The target was a bacterial MOSC domain-containing protein.

Target sequence: MSTAILNKIYIYPEKDAPCKELEVCEALAESGLTGDRRRSRRRSVTLLSSEVWADTIAGLGIDLSPVTRRANLLVSGVDLQAAVGRRLQVGEVVLKVWGETEPCQKMDDKFQGLQQALAPEMRGGVCAEVEQQGRFRVGDEILLVEPA

Starting antibody Fv, numbered sequentially along each chain: VH: EVKLHQSGAELVNPGASVKISCKAPGYTFISNYTEWVKQRPGHGLEWIGEINPKYGKTNYNEKFKDKATFTADTSSNTAYMQLSSLTSDDSAVYYCAKDHYHYWGQGTTVTVSS VL: DIELTQSPSSMYASLGERVTITCKASQDIDGLLNWFQQKPGKSPKTLIYHTNNLADGVPSRFSGSGSGQDYSLIISSLEFEDMGIYYCLQDYNNRLTFGGGTKLELK

Predicted starting complex, target first:
Amino acid sequence: MSTAILNKIYIYPEKDAPCKELEVCEALAESGLTGDRRRSRRRSVTLLSSEVWADTIAGLGIDLSPVTRRANLLVSGVDLQAAVGRRLQVGEVVLKVWGETEPCQKMDDKFQGLQQALAPEMRGGVCAEVEQQGRFRVGDEILLVEPA
Amino acid sequence: EVKLHQSGAELVNPGASVKISCKAPGYTFISNYTEWVKQRPGHGLEWIGEINPKYGKTNYNEKFKDKATFTADTSSNTAYMQLSSLTSDDSAVYYCAKDHYHYWGQGTTVTVSS
Amino acid sequence: DIELTQSPSSMYASLGERVTITCKASQDIDGLLNWFQQKPGKSPKTLIYHTNNLADGVPSRFSGSGSGQDYSLIISSLEFEDMGIYYCLQDYNNRLTFGGGTKLELK
């Protein structure tokens, strides 16, 4: 089993604000990542696969940073589509993955065709809810966990 | 198969209160919300609200905020909904649900005599 | 509040028929739309969560699709056990709402 790793933590203090990259973060139930803008509970943390982003961008023949997607957590070694309906543990935090973060028209504003390229197989990432709050950091292993 | 166990049917007078319990098996009760739903005959499903037993957070449908009160007892893995000032409009089947509605209780029928 | 309008409100269908039930939201709900089945005298049962995710133990003849405001539940080949009432639910915000239901009966 390949090791799943948290590569980057990004927060966005306001809508359209530049990303702020963190090494350590706290997640709170209901509200999500400390310092991030308010979102609905079920979309309070978003995750993007670095491998899937890289494949998508390579298929378009371009070079765009994953920050373009504006996800909170950039991860590797985990199949995010398969994680839907399940729980991921990162440090002290447990995330319930609810479903796809559907790419919107803003992706085509960055590069024409990006929205369509991100649509299949949840390539644009997934959204989650904080079930267990606590602290986590870049480099933490990501574990698929189940209710006991 | 996971099942939530609710307390039994209630026949009550107008103006009274009832308290419905919802017991989960001992594994995920604490870590996720307990949802409460109303169903009247001939009407669909209506969301009453929810409680997170671990952190004590509640969200109420505004329509029910003066009618329903949620509590939870983590030592017994049991959530509660109290309905106050009962009228005939409160006669319904009440359900609890957990884990994004993957688990439902069997329902508790409340009948308010007219 | 986010209103969910289900169509049709009731229908008759034959065994083996493809059935489609729709749910339209009053605003974009970003795929946060769920489907439930309720048989007479029973608790609701989750079929699909968040547009197209099949819940554990639900037969593969059930599927979901949609985006934005428009969502569908599809039964590819109707079986007798599929009779009942179907509800959609949005959980886009912390004020959840159900659709009005669709009663599915054997023709």

All structures here were computed rather than measured, so every effect on binding is a prediction.

## Heavy Y27R and N59G

Pairing heavy Y27R in CDR-H1 with heavy N59G in CDR-H2 was predicted to impair binding, and the start remained the running best. The tyrosine had rested against target A148, and the asparagine had hydrogen-bonded to target E30. The variant could not be placed reliably on the target, and either substitution could have been responsible.

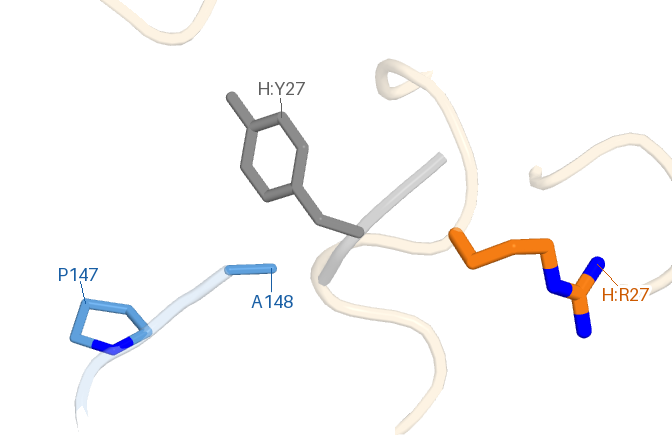
Heavy Y27R is shown near target P147 and A148, with the old side chain gray, the new one orange and target residues blue. These views use one predicted model apiece and draw its polar contacts as dashes; the description keeps to bonds found in a majority of the models.

## Heavy I30L

Heavy I30L in CDR-H1 ranked better and became the running best. Neither isoleucine nor leucine held a steady contact with the target, so the contacts did not explain the gain.

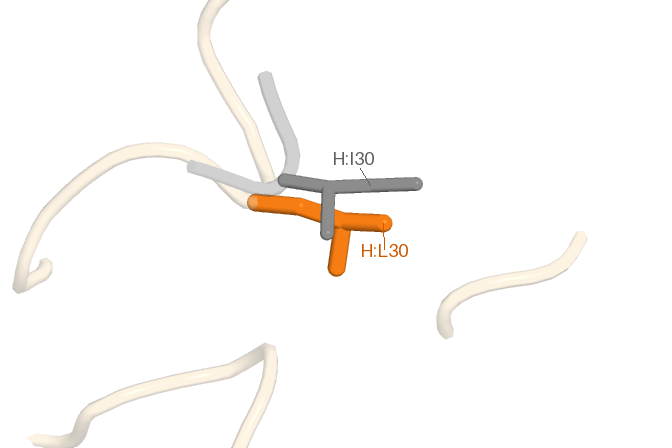
Heavy I30L is shown with no target residue close enough to draw.

## Heavy E50D and K54T

Two CDR-H2 substitutions, heavy E50D and K54T, left the ranking about the same and were not kept. The shorter acid preserved the salt bridge to target R41, while threonine gave up lysine's hydrogen bond to target Q132. New packing of heavy L30 against target P147 and heavy Y33 against target E30 may have compensated.

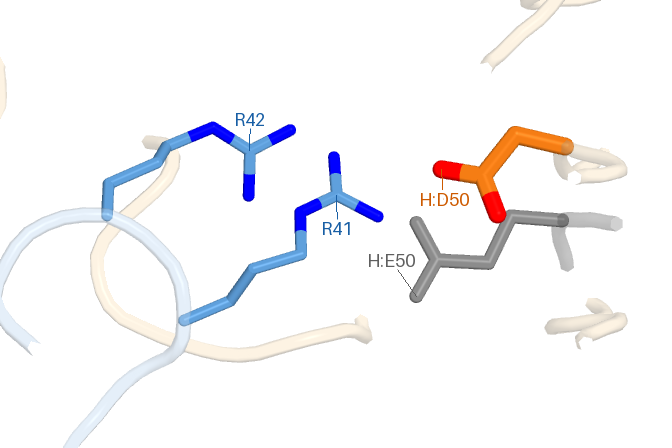
Heavy E50D is shown with target R41 and R42.

## Light G31H and N52K

Light G31H in CDR-L1 and N52K in CDR-L2 were together predicted to improve binding, and both were carried forward. Glycine had only grazed target R43, and asparagine target E102. Histidine now packed against target E102, and lysine formed a salt bridge with target E100. Engaging this acidic patch probably helped, although neither substitution was tested alone.

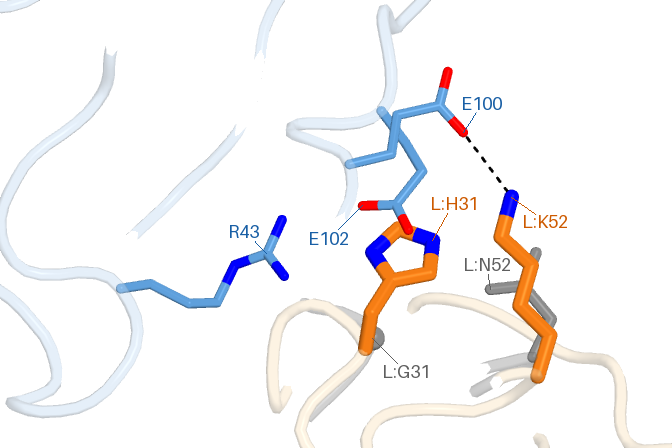
Light G31H and N52K are shown with target R43, E100 and E102.

## Heavy D99S and light L32Y

The variant combining heavy D99S in CDR-H3 with light L32Y in CDR-L1 ranked far worse and was dropped. Aspartate had formed salt bridges with target R87 and K96, and leucine had lain against target R43. No dependable pose emerged. Lost charge pairing, crowding by the larger ring, or both could account for the result.

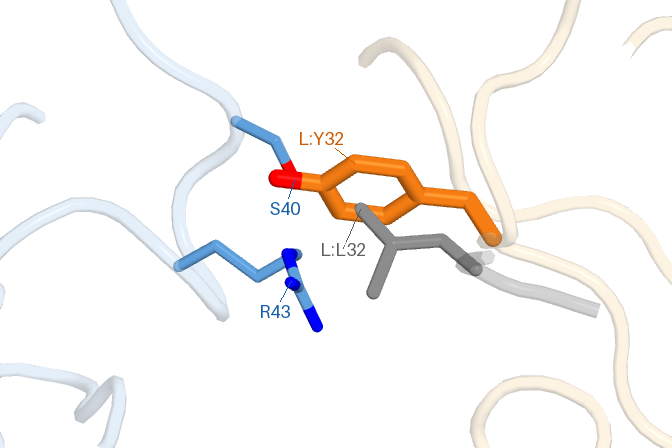
Light L32Y is laid onto the earlier design's pose beside target S40 and R43.

## Heavy E35K and Y55I

Heavy E35K in CDR-H1 with heavy Y55I in CDR-H2 was predicted to impair binding severely, and neither was retained. Glutamate had paired with target R41 and R42, which a lysine would be expected to repel. Tyrosine had packed against target A29 and Q133 and hydrogen-bonded to the latter's backbone. The new pose was uncertain, and the two effects could not be separated.

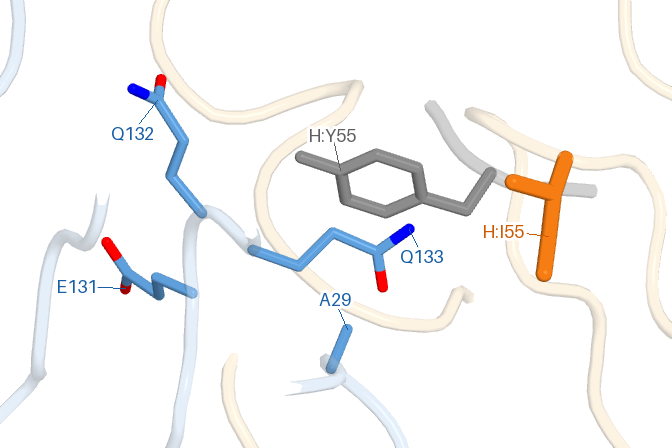
Heavy Y55I is overlaid on the earlier design's pose near target A29, Q132 and Q133.

## Heavy Y55S

On its own, heavy Y55S in CDR-H2 ranked far worse and was discarded. The model found no convincing placement. Serine retained a hydroxyl but was probably too short to reproduce tyrosine's packing against target A29 and Q133 or its bond to the Q133 backbone.

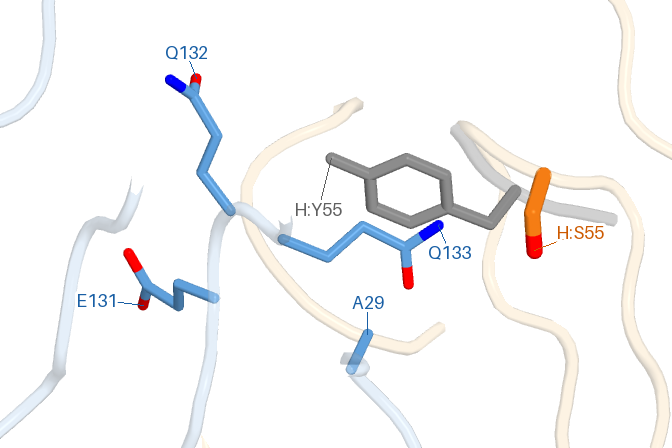
Heavy Y55S is laid onto the earlier design's pose near target A29, Q132 and Q133.

## Heavy Y55L

At the same position, heavy Y55L was predicted to impair binding greatly, so tyrosine stayed. The pose was again unreliable. Leucine offered hydrophobic bulk without a flat ring or hydroxyl, suggesting that hydrophobicity alone did not satisfy the surface around target A29 and Q133.

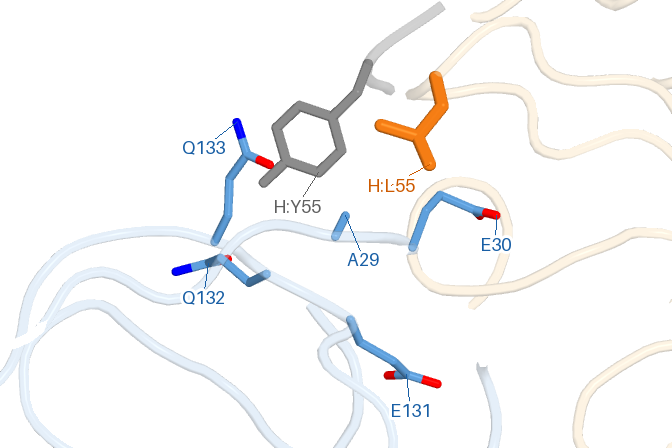
Heavy Y55L is shown with target A29, E30, E131, Q132 and Q133.

## Heavy Y33N

Heavy Y33N in CDR-H1 ranked worse and was set aside. Tyrosine had packed against target R41, which asparagine scarcely reached, and light D91 also lost its packing against target R42. A broad aromatic face probably supported the long arginine side chain better than a small amide could.

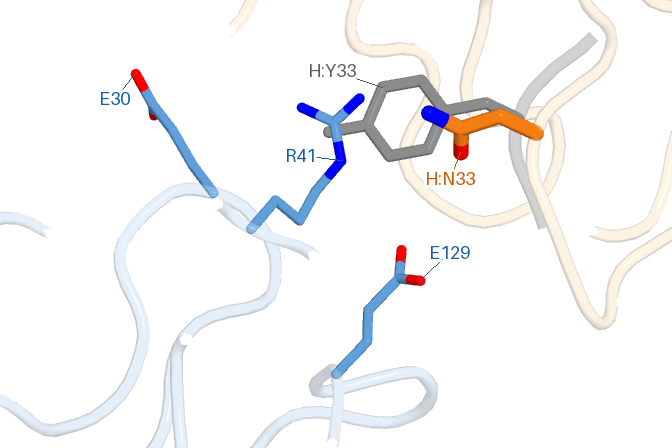
Heavy Y33N is shown with target E30, R41 and E129.

## Heavy P53A

Predicted binding improved with heavy P53A in CDR-H2, which joined the running best. Neither residue steadily touched the target. Elsewhere, the backbones of heavy F29 and light D91 gained hydrogen bonds to target R87 and S40, respectively, and light N94 gained one to the target R41 backbone. Heavy D99 lost its salt bridge to target R87, and light H50 its packing against target R42. Removing proline's constraint may have let the interface resettle.

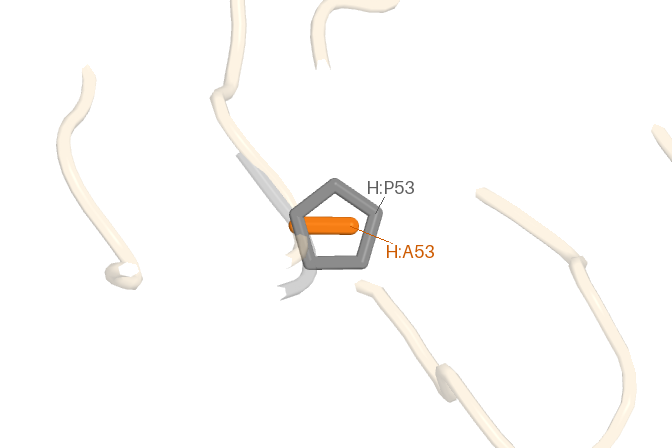
Heavy P53A is shown with no target residue near enough to draw.

## Heavy H100S

With heavy H100S in CDR-H3, the design ranked worse, leaving the running best unchanged. Serine still lay against target W98 but lost histidine's hydrogen bond and packing with target R42, a plausible cause. The light Y92 backbone gained a hydrogen bond to target S40, while heavy F29 lost its bond to target R87.

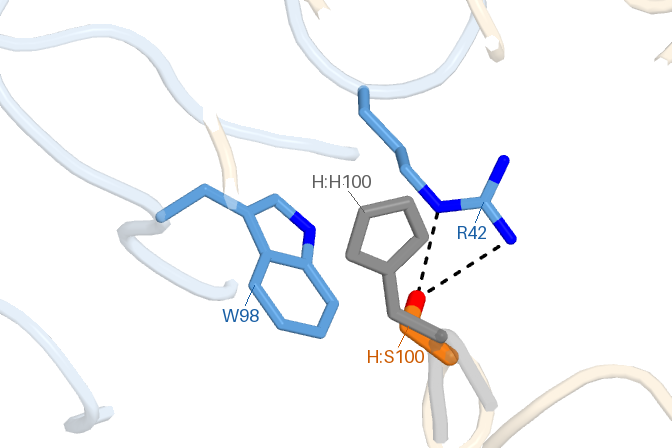
Heavy H100S is shown with target R42 and W98.

## Heavy Y33L and Y55W

Together, heavy Y33L in CDR-H1 and Y55W in CDR-H2 ranked far worse and were rejected. They replaced the ring against target R41 and the ring against target A29 and Q133, leaving no trustworthy pose. Tryptophan may have fitted poorly, but the accompanying leucine prevented a verdict on it alone.

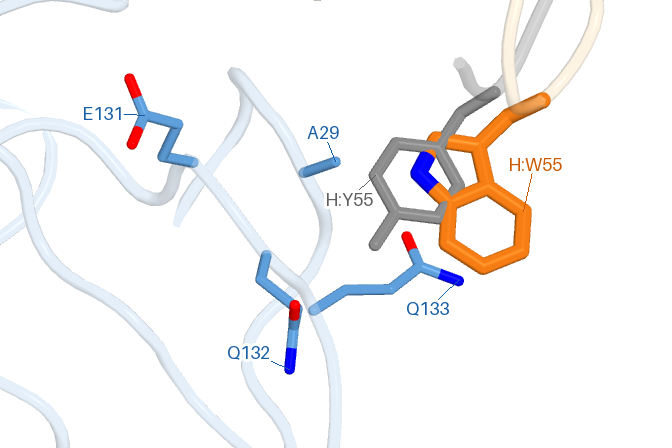
Heavy Y55W is shown with target A29, E131, Q132 and Q133.

## Heavy K57I and H100S

Combining heavy K57I in CDR-H2 with heavy H100S in CDR-H3 was predicted to improve binding, and both entered the running best. Isoleucine packed against target E30 as lysine had, and serine again kept target W98 while releasing R42. Heavy Y33 gained a hydrogen bond to target E30, heavy D99 recovered its bridge to target R87, and light D30 packed against target R43. Heavy F29 lost its bond to target R87, and salt bridges from heavy E35 to target R41 and light K52 to target E102 disappeared.

Because heavy H100S alone had ranked worse on the same background, isoleucine made the difference here, perhaps by changing how neighboring side chains met the target.

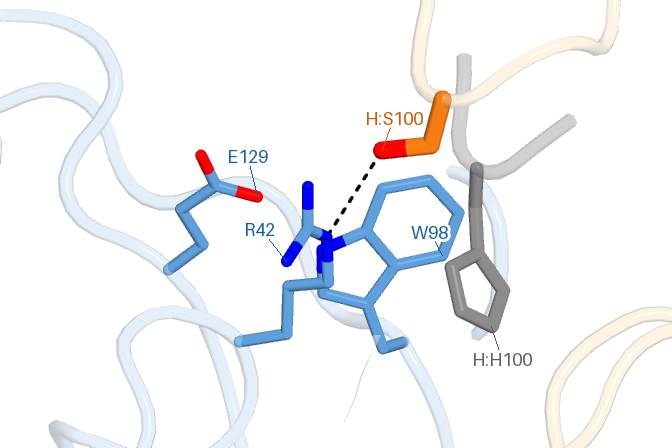
Heavy H100S is shown with target R42, W98 and E129.

## Light L96D

Light L96D in CDR-L3 ranked better and was adopted. Leucine had only brushed target R42, and aspartate made no steady target contact. However, target R42 gained a salt bridge with heavy E35 and packing with light L32, while losing a hydrogen bond to the light D91 backbone. Extra negative charge near this arginine may have helped indirectly.

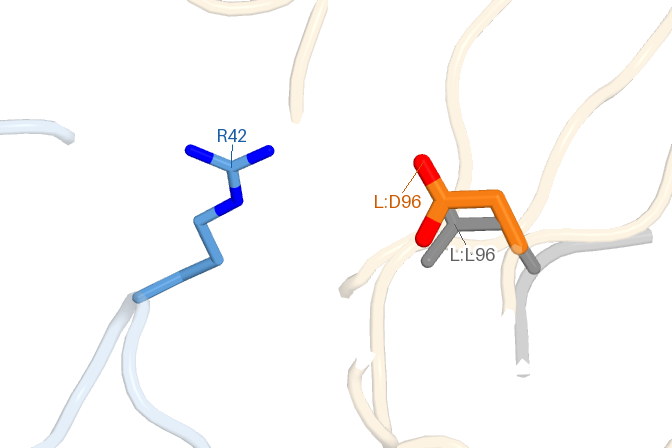
Light L96D is shown with target R42.

## Heavy D99E

Heavy D99E in CDR-H3 left predicted binding essentially unchanged and was not kept. Both acids bridged to target R87 and K96 while sitting near the like charge of target E131, suggesting that length mattered little. Heavy F29 replaced heavy Y27 against target P147, and heavy N32 hydrogen-bonded to the target E131 backbone. Heavy S31 and H102 lost their packing against target E131 and W98, respectively.

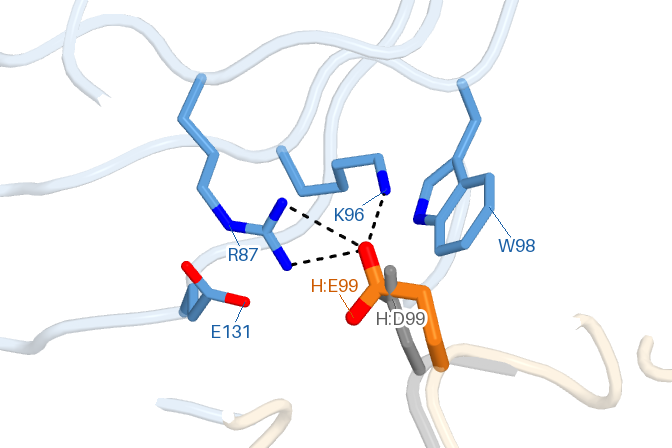
Heavy D99E is shown with target R87, K96, W98 and E131.

## Heavy Y55T

The CDR-H2 substitution heavy Y55T was predicted to impair binding and was dropped. Tyrosine had packed against target Q132 and Q133 and bonded to the Q133 backbone, whereas threonine only skimmed target A29 and Q133. Heavy Y27 and S31 also lost their packing against target P147 and E131. A short hydroxyl-bearing side chain again seemed to lack the reach.

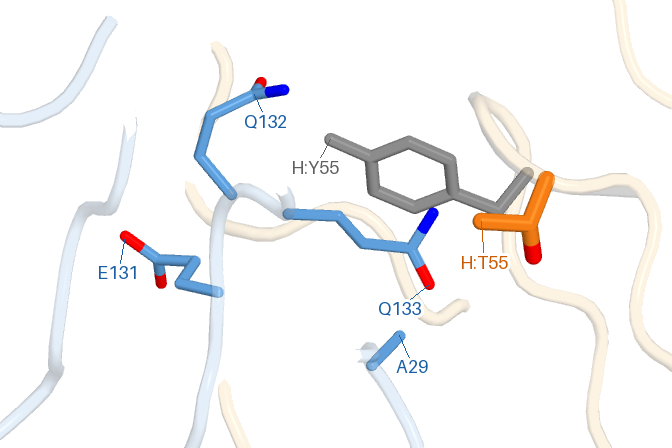
Heavy Y55T is shown with target A29, E131, Q132 and Q133.

## Heavy D99E and light Y92I

Heavy D99E in CDR-H3 plus light Y92I in CDR-L3 ranked about level with the running best, and neither was adopted. Glutamate kept the bridges to target R87 and K96, with much the same surrounding shifts as it produced alone. Isoleucine lost tyrosine's packing against target S40 but preserved the backbone hydrogen bond to it, suggesting that this ring was dispensable.

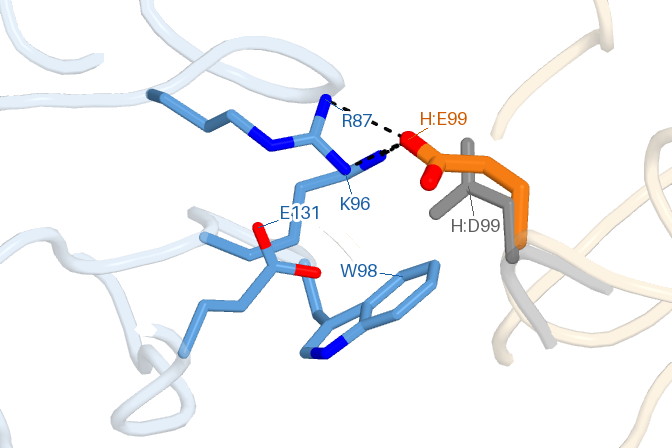
Heavy D99E is shown beside target R87, K96, W98 and E131.

## The resulting design

The overall best carried heavy I30L, P53A, K57I and H100S with light G31H, N52K and L96D. It ranked far better than the start, and its interface was modeled with confidence.

Final sequence: VH: EVKLHQSGAELVNPGASVKISCKAPGYTFLSNYTEWVKQRPGHGLEWIGEINAKYGITNYNEKFKDKATFTADTSSNTAYMQLSSLTSDDSAVYYCAKDSYHYWGQGTTVTVSS VL: DIELTQSPSSMYASLGERVTITCKASQDIDHLLNWFQQKPGKSPKTLIYHTKNLADGVPSRFSGSGSGQDYSLIISSLEFEDMGIYYCLQDYNNRDTFGGGTKLELK

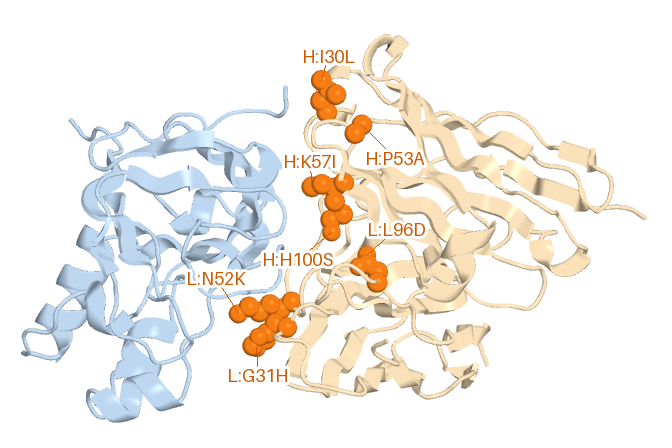
The whole final complex is shown with the target pale blue, the binder pale orange and side chains that differ from the start as orange spheres.

The predictions favored acids facing the target's basic residues: heavy E35, heavy E50 and light D91 around target R41 and R42, light D30 at target R43, and either acid at heavy 99 for target R87 and K96. Light H31 and K52, as a pair, suited the acidic target E102 and E100.

They also favored tyrosine at heavy 33 against target E30 and R41, and at heavy 55 against target Q132 and Q133. Heavy I57 and N59 supplied packing and a hydrogen bond at target E30, while heavy S100 and H102 and light Y49 and H50 lay against target W98. Positions without steady contacts mattered too, with leucine preferred at heavy 30, alanine at heavy 53 and aspartate at light 96.

The predictions argued against small or aliphatic residues at heavy 55, asparagine at heavy 33, and heavy H100S without K57I. Reversing the charge at heavy 35, removing it at heavy 99, or replacing heavy Y27, heavy N59 or light L32 also looked risky, though that evidence came only from paired substitutions.